# Mutational analysis of a nanobody against a molybdopterin synthase subunit

The target is the molybdopterin synthase sulfur carrier subunit of Caldisericum exile: MIKVLFFGEVKRILNKDFIEFDFTGSLSALKNELANTFPEVASVLNTCAFAVNKEYKTLNYELKGNEEVAIIPPVGGG

The starting binder is a 113-residue nanobody (VHH): DVQLQASGGGSVQAGGSLRLSCVASQNISSFSILGWYRQVPGSQRERVALIHNDDPLYAGSVEGRFTISRDNAKNSIYLQMNNLKPEDSAVYYCRAGSYNAYWGQGTQVTVSS

Here is the predicted structure of the unmutated complex.
Amino acid sequence: MIKVLFFGEVKRILNKDFIEFDFTGSLSALKNELANTFPEVASVLNTCAFAVNKEYKTLNYELKGNEEVAIIPPVGGG
Amino acid sequence: DVQLQASGGGSVQAGGSLRLSCVASQNISSFSILGWYRQVPGSQRERVALIHNDDPLYAGSVEGRFTISRDNAKNSIYLQMNNLKPEDSAVYYCRAGSYNAYWGQGTQVTVSS
């Protein structure tokens, strides 16, 4: 079970701080599953950075389970 | 392999109500995400409502009018739709699961003015 944290525009659109996902695979695959679950943020997700346990990772990163993933949209200063 | 059977669609006049049902072939208490989505031909699929660990989450366009619920004893997910509008017309699909989710076959809702 991984915990996915939402910030900025993603958090605003979803009106939700986090969701718990029973997921295994890469961050790229997680992004795709999030887009399927929440189609309303699919395009915004393409602009987001992903951090695993507070460290930015590339989309090729393989999740190990019980990790915390932050979905961080670009922000203009704030 | 989980099979979902959606039902309860139909035609109603604006302001009317419908209750959608989705029966699962196995116990739904094992799924952390249960939901309803809708799609109009030629458009992207839209999330209507989901339940995440008993916490319902609605699209803004349906909040206050629609209620998602589940009955674990009947392996069923429901969508109560009140004060229906023509823009609610779509095929409605139920969903169970978060990774490799299972989908119902759809049930048509048509709202006439």
């Amino acid at each position: 079970m991984i915990k996915v944290l939402f910030f900025g525009e993603v958090k605003r659109i979803l009106n939700k701080d986090f969701i718990e996902f029973d997921f295994t695979g890469s961050l790229s695959a997680l992004k795709n599953e999030l887009a399927n679950t929440f189609p309303e943020v699919a395009s915004v997700l393409n602009t987001c950075a992903f951090a695993v346990n507070k460290e930015y990772k590339t989309l090729n990163y393989e999740l190990k389970g019980n990790e915390e993933v932050a979905i961080i949209p670009p922000v203009g200063g704030g | 392999d989980v099979q979902l059977q959606a039902s309860g669609g139909g035609s109603v006049q604006a302001g009317g109500s419908l209750r959608l049902s989705c029966v699962a072939s196995q116990n739904i208490s094992s799924f952390s995400i249960l939901g309803w989505y809708r799609q109009v031909p030629g458009s992207q699929r839209e999330r209507v409502a989901l339940i995440h660990n008993d916490d319902p989450l609605y699209a803004g366009s349906v909040e206050g009018r629609f209620t998602i619920s589940r009955d674990n004893a009947k392996n069923s997910i429901y969508l109560q739709m009140n004060n229906l509008k023509p823009e609610d017309s779509a095929v409605y699909y139920c969903r169970a699961g978060s990774y490799n989710a299972y989908w119902g076959q759809g049930t048509q809702v048509t709202v006439s003015s």

The site spans a target strand (F18 to D22), one face of a helix (E33, N36, T37) and nearby loop residues, including M1, K16, F23, T24 and F38 to E40. Target I19, F21 and F38 offer a hydrophobic surface bordered by charged and polar groups. The nanobody meets it with all three complementarity-determining loops (CDRs) and with framework residues Y37 and R47.

Numbering is sequential along each chain and follows no antibody scheme, and residues belong to the binder unless marked as the target's. None of these nanobodies has been made or assayed, so all structures and outcomes are computed. Each mutant is built from and compared with the current lead, initially the starting binder.

## CDR2 and CDR3 along the target strand and helix

The CDR2 mutant H52D is predicted to bind about as well as the starting binder. H52 lies against target K16, I19 and E20 and hydrogen-bonds to the E20 backbone. Aspartate keeps all of this except the packing against target E20, which suggests that the imidazole ring is dispensable. The mutation is not retained.

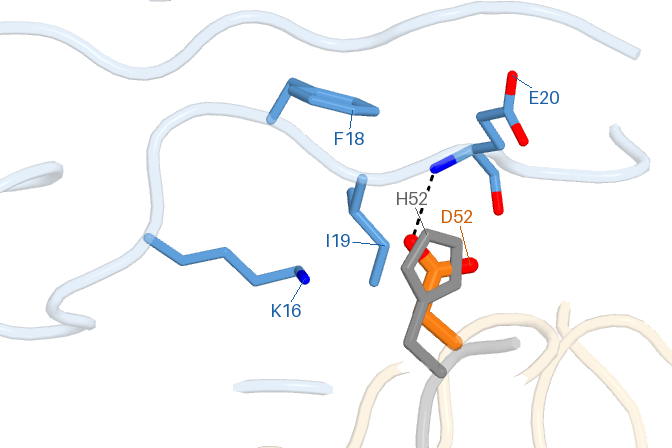
H52D is shown with the old side chain in gray, the new one in orange and target K16, F18, I19 and E20 in blue. Each close-up shows one of several predicted models, with close polar atoms joined by dashes; only those that persist from model to model count as bonds in the text.

G97S, in CDR3, raises predicted affinity and becomes the current lead. Glycine makes no lasting contact, and serine only grazes target E33. Elsewhere, S32, I33 and Y99 gain packing against target F21, T37 and D22, respectively. N53 loses its hydrogen bond to target E20, D55 its salt bridge to target K16, and R95 its packing against target T37. Serine is less flexible than glycine, so the benefit may come from how the loop settles.

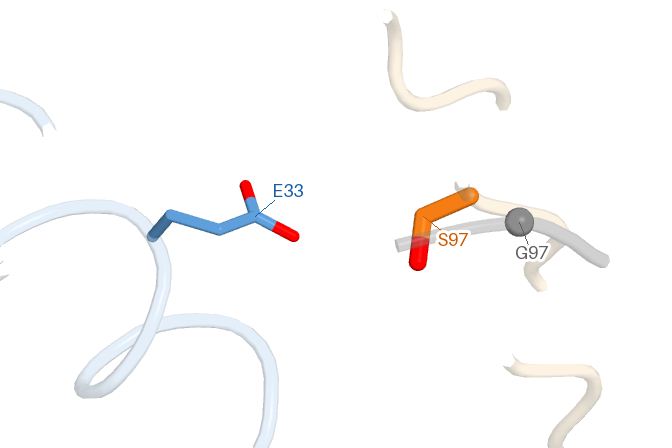
G97S is shown beside target E33.

With the CDR3 mutations R95Y and S98K, the modelled interface is plausibly far less stable, and the pair is dropped. In the lead, R95 forms a salt bridge with target E33, rests against target N36 and hydrogen-bonds to target T37, while S98 only brushes target F21 and D22. The mutant cannot be placed reliably on the target. Loss of the charge pair is a reasonable explanation, although the two mutations are not separated.

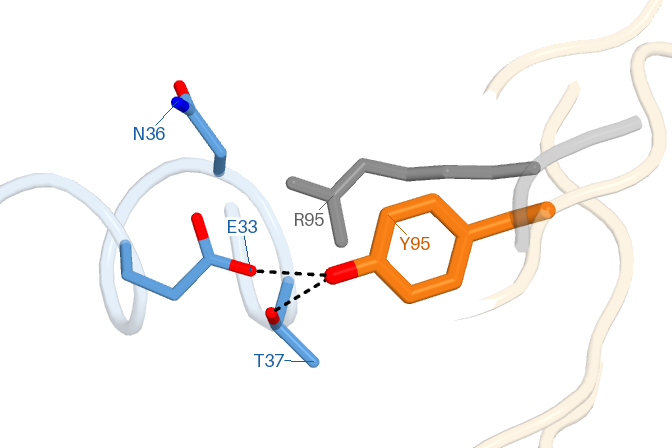
R95Y is shown with target E33, N36 and T37.

For I33D in CDR1 with Y99S in CDR3, predicted affinity is sharply down, and neither is kept. I33 packs against target F21 and T37, whereas aspartate brings a negative charge close to target E33. Y99 covers target D22, F23 and T24, whereas serine holds no steady contact. Charge repulsion and lost packing probably both contribute.

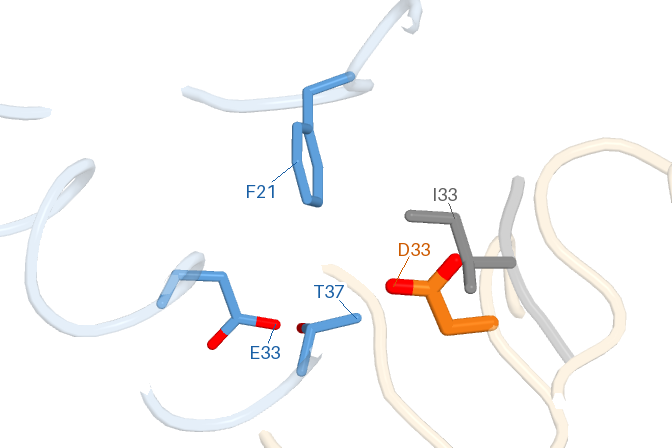
I33D is shown with target F21, E33 and T37.

Next to the current lead, a mutant combining N53R in CDR2 with Y99N is predicted to bind about equally well. Arginine turns a glancing contact with target E20 into a salt bridge. N99 trades the tyrosine's packing for hydrogen bonds to target T24 and the backbone of target D22, while I33 loses contact with target F21. The polar gains may offset the lost packing, and the lead stands.

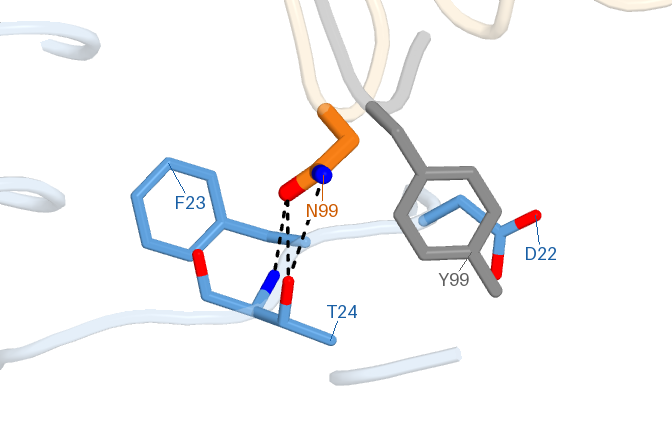
Y99N is shown with target D22, F23 and T24.

Together, H52K and S97Y greatly lower predicted affinity and are discarded. Lysine replaces the histidine that lies along target K16, I19 and E20, and tyrosine replaces the small serine near target E33. No dependable binding arrangement emerges, so the new contacts are unknown. Repulsion from target K16 and crowding near the helix are both possible.

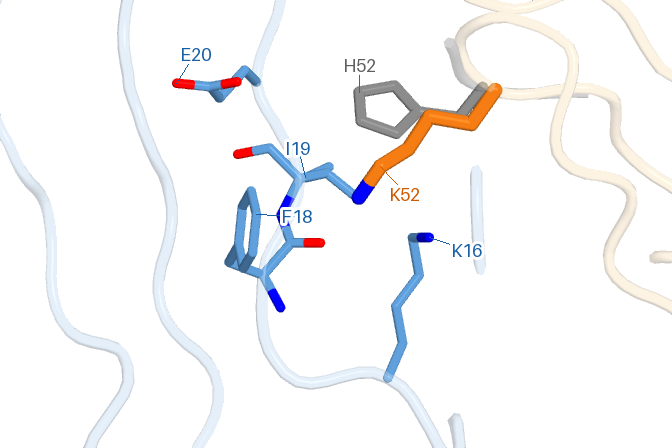
H52K is overlaid on the lead's pose, with target K16, F18, I19 and E20.

After N53R and the CDR3 mutation N100P, the modelled interface is plausibly as stable as before, and the lead is unchanged. R53 again forms a salt bridge with target E20, while neither residue at position 100 steadily engages the target. I33 loses its packing against target F21, and Y99 against target D22 and T24, which may cancel any benefit from the bridge.

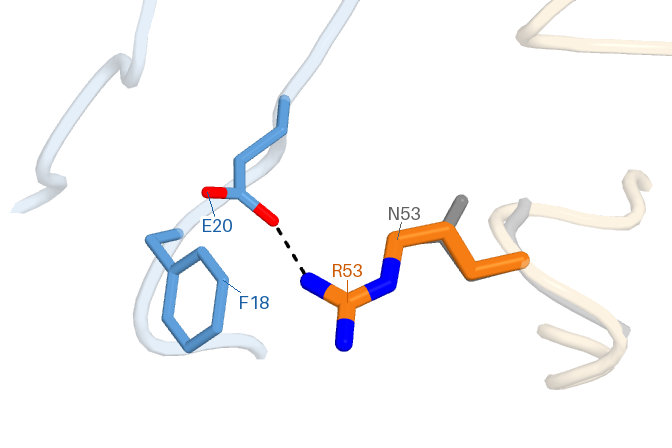
N53R is shown with target F18 and E20.

## The surface around target I19, F21 and E33

For I33L with H52A, predicted affinity is up, and both join G97S in the current lead. Leucine keeps the contact with target F21 and packs against target E33 in place of T37. Alanine touches only target I19, giving up the histidine's other contacts. Nearby, L50 gains packing against target T37, L57 against target K16, and D55 recovers its salt bridge to that lysine. A smaller residue 52 may let its neighbors approach the target, but neither mutation is tested alone.

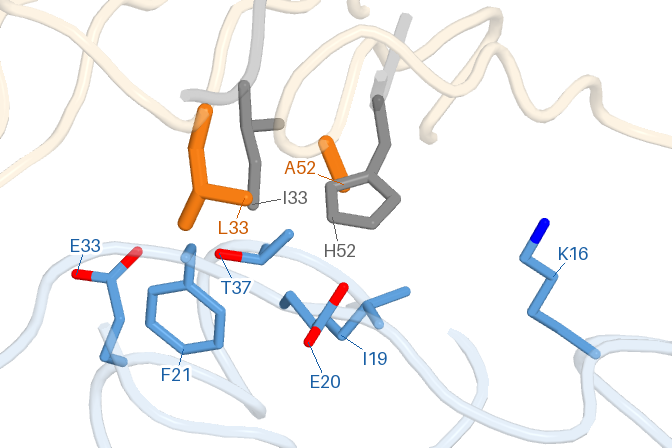
H52A and I33L are shown with target K16, I19, E20, F21, E33 and T37.

Compared with this lead, the CDR2 mutant carrying A52Y and L57W is predicted to bind far worse and is set aside. Tyrosine adds packing and a backbone hydrogen bond at target E20. Tryptophan reaches target L14 and I19 as well as the leucine's partners, target K16 and F38. However, the D55 salt bridge to target K16 disappears. The large rings touch more of the target but may disturb the fit of the loop.

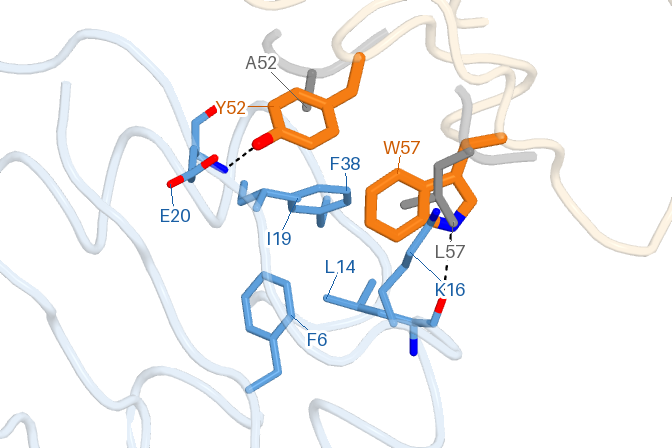
L57W and A52Y are shown with target F6, L14, K16, I19, E20 and F38.

L57D with S98T strongly reduces computed affinity, so the lead stays. D57 forms a salt bridge with target K16 but gives up the leucine's contact with target F38, and D55 loses its own bridge to the same lysine. T98 loses the serine's faint contact with target D22. The mutant seems to exchange one salt bridge for another at the cost of hydrophobic packing.

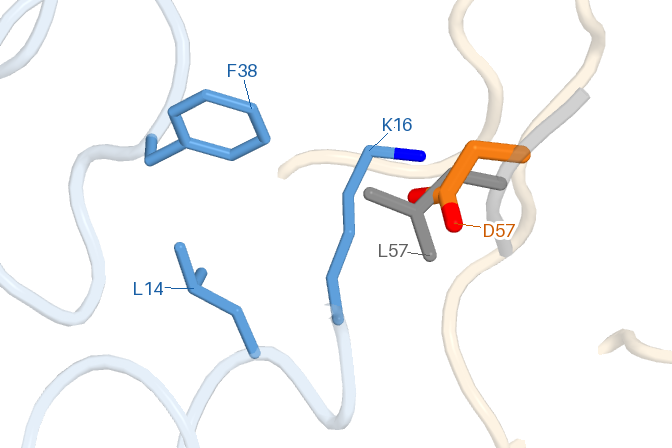
L57D is shown with target L14, K16 and F38.

The modelled complex is likely much less stable after S32Y in CDR1 and R95H, and both are rejected. S32 sits against target F21 and D22 and hydrogen-bonds to the D22 backbone, while R95 engages target E33 and T37. The mutant has no trustworthy placement from which to read contacts. Tyrosine may be too large beside the strand, and histidine, shorter and mostly neutral, is unlikely to reproduce the arginine's salt bridge.

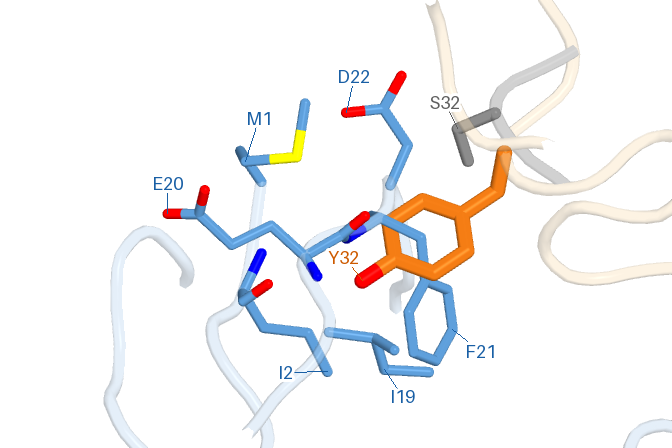
S32Y is overlaid on the lead's pose, with target M1, I2 and I19 to D22.

Predicted affinity is also far down for the reversion L33I combined with R95K, and neither is adopted. Lysine preserves the salt bridge to target E33 and the hydrogen bond to target T37. Isoleucine keeps target F21 but shifts from target E33 back to T37, while L50 loses target T37 and L57 loses target K16. These modest changes do not fully explain so large a drop.

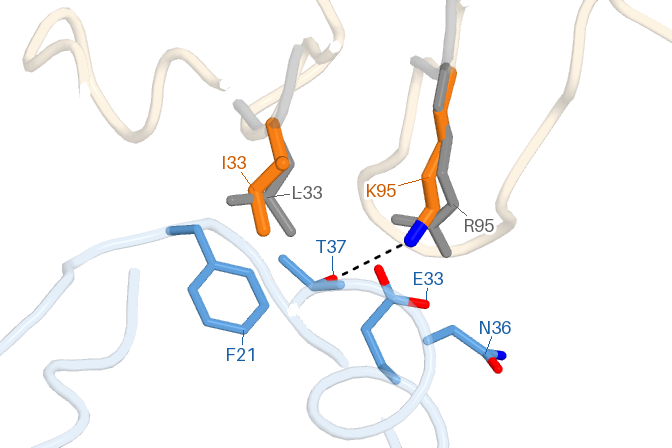
R95K and L33I are shown with target F21, E33, N36 and T37.

## The target strand edge and adjoining loops

Relative to the current lead, N53R alone is expected to bind about equally well and is not kept. Asparagine packs against target M1, and arginine extends this to target E20 and F21, here without a salt bridge. The added contact may be too slight to repay the ordering of a long, flexible side chain.

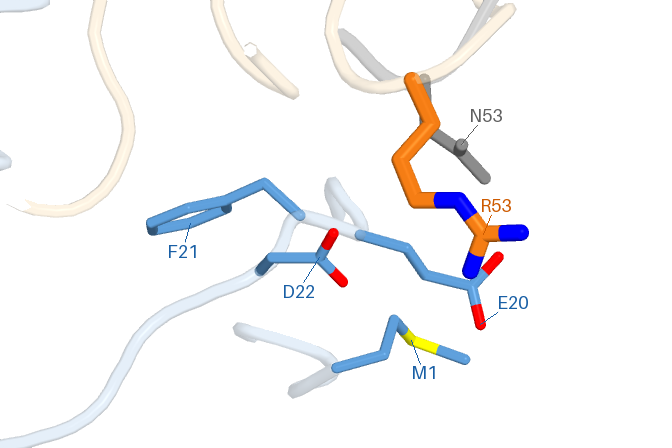
N53R is shown with target M1, E20, F21 and D22.

S32V with N53G lowers predicted affinity steeply, leaving the lead in place. Valine still meets target F21 but loses the serine's packing and backbone hydrogen bond at target D22. Glycine gives up target M1 and only skims target E20. The missing serine hydroxyl may matter, as may greater flexibility in CDR2.

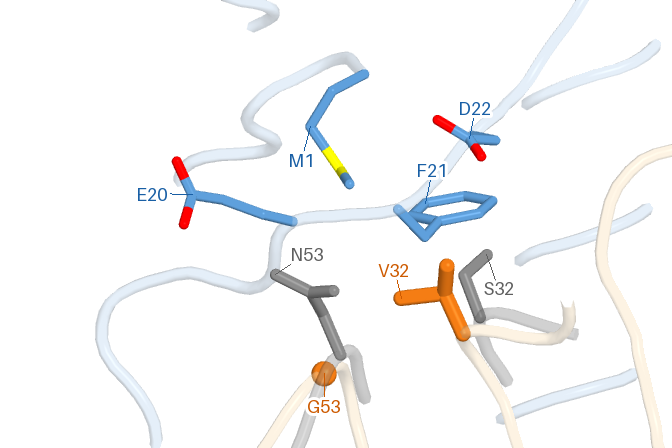
S32V and N53G are shown with target M1, E20, F21 and D22.

After S98R, the computed interface is plausibly about as stable as before, and serine is retained. S98 has only a marginal contact with target D22, and arginine finds no lasting partner despite that nearby acid. Position 98 appears to contribute little.

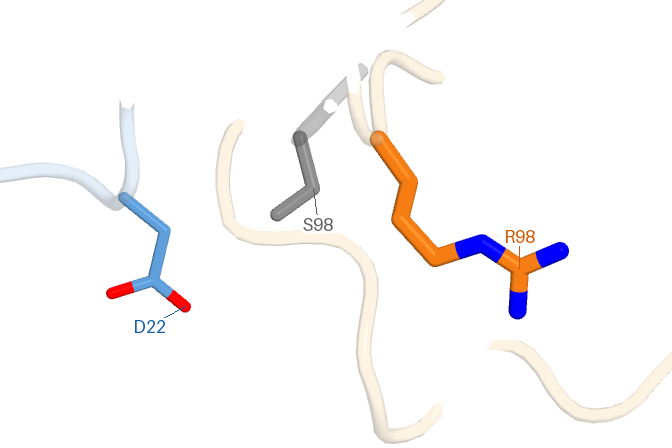
S98R is shown beside target D22.

For P56I in CDR2 with Y99N, predicted affinity is up, and this mutant becomes the current lead. Y99 rests only against target T24, whereas asparagine packs against target F23 and T24 and hydrogen-bonds to the threonine's backbone and side chain. Position 56 has no steady contact before or after, but L57 gains target I19 and R95 gains target N36. The new hydrogen bonds may help, and removing proline may relax CDR2. Y99N brings no net gain when paired with N53R on an earlier lead, so it cannot take sole credit.

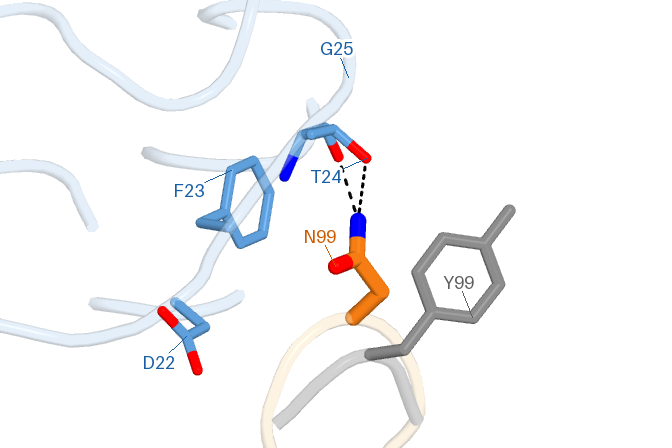
Y99N is shown with target D22, F23, T24 and G25.

Against the new lead, the mutant with A52D and N53R is predicted to bind far worse and is dropped. D52 keeps target I19 and adds a hydrogen bond to the backbone of target E20, while R53 exchanges target M1 for a salt bridge with that glutamate. Packing is lost between S32 and target D22, L33 and target E33, and L57 and target I19. N53R alone is neutral on the previous lead, which casts suspicion on D52. Aspartate can stand in for histidine in the starting binder, yet may disrupt the fit that develops around alanine.

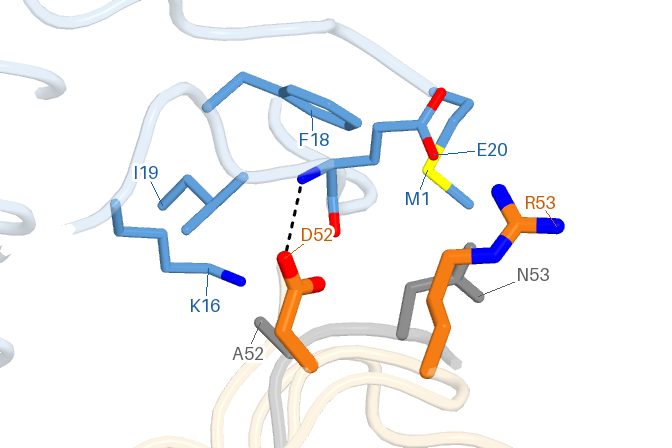
A52D and N53R are shown with target M1, K16, F18, I19 and E20.

S32T with A52D greatly lowers predicted affinity and is not carried forward. D52 now forms a salt bridge with target K16. Threonine keeps target F21 but, despite its hydroxyl, loses the packing and hydrogen bond at target D22. L33, N53 and L57 lose target E33, M1 and I19, respectively. Again, a new charge pair apparently fails to compensate for lost packing.

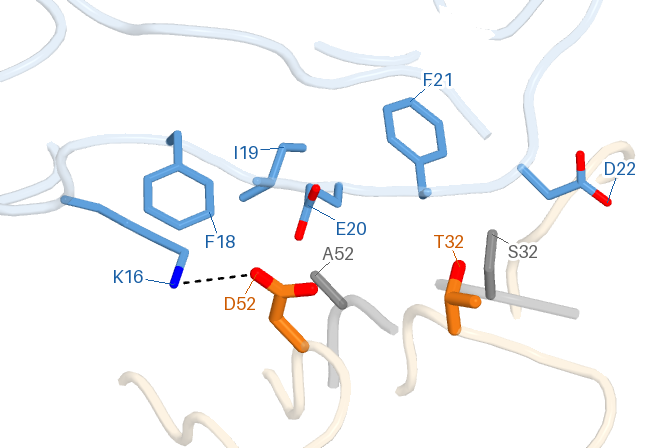
A52D and S32T are shown with target K16 and F18 to D22.

## The interface as a whole

The best design carries I33L, H52A, P56I, G97S and Y99N. It has a confidently modelled interface and is predicted to bind far better than the starting nanobody.

Its sequence is: DVQLQASGGGSVQAGGSLRLSCVASQNISSFSLLGWYRQVPGSQRERVALIANDDILYAGSVEGRFTISRDNAKNSIYLQMNNLKPEDSAVYYCRASSNNAYWGQGTQVTVSS

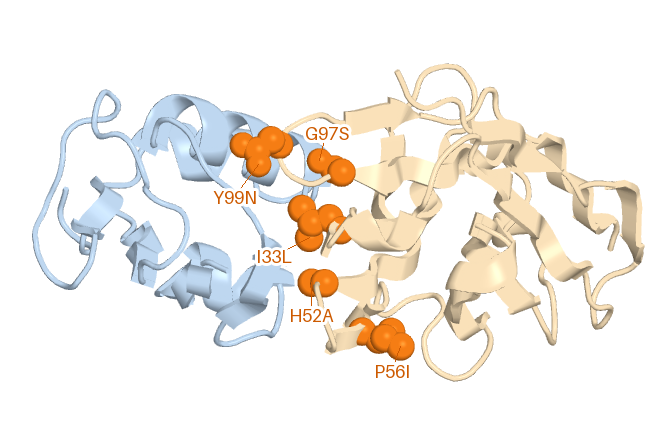
The final complex is shown with the target in pale blue, the binder in pale orange and the side chains that differ from the start as orange spheres.

The predictions favor aliphatic side chains of modest size over the target's hydrophobic surface: L33 on target F21, L50 on target T37 and F38, and A52 and L57 on target I19. Around these, they favor short polar residues, with S32 hydrogen-bonding to the backbone of target D22, S97 to target E33 and N99 to target T24. Charges are matched by R95 with target E33, D55 with target K16 and R47 with target E40, while Y37 engages target T37 and P39. Y37, R47, L50 and D55 are never mutated, so their roles are inferred from contacts alone.

The predictions disfavor mutants that replace S32 or R95, even conservatively, that put aspartate at 33 or 57, or that exchange A52 for a bulky or acidic residue, although all of this evidence comes from paired mutations. Arginine at 53 or 98 is tolerated without benefit. Overall, they favor preserving close packing and hydrogen bonds to the target backbone over adding large rings or further salt bridges.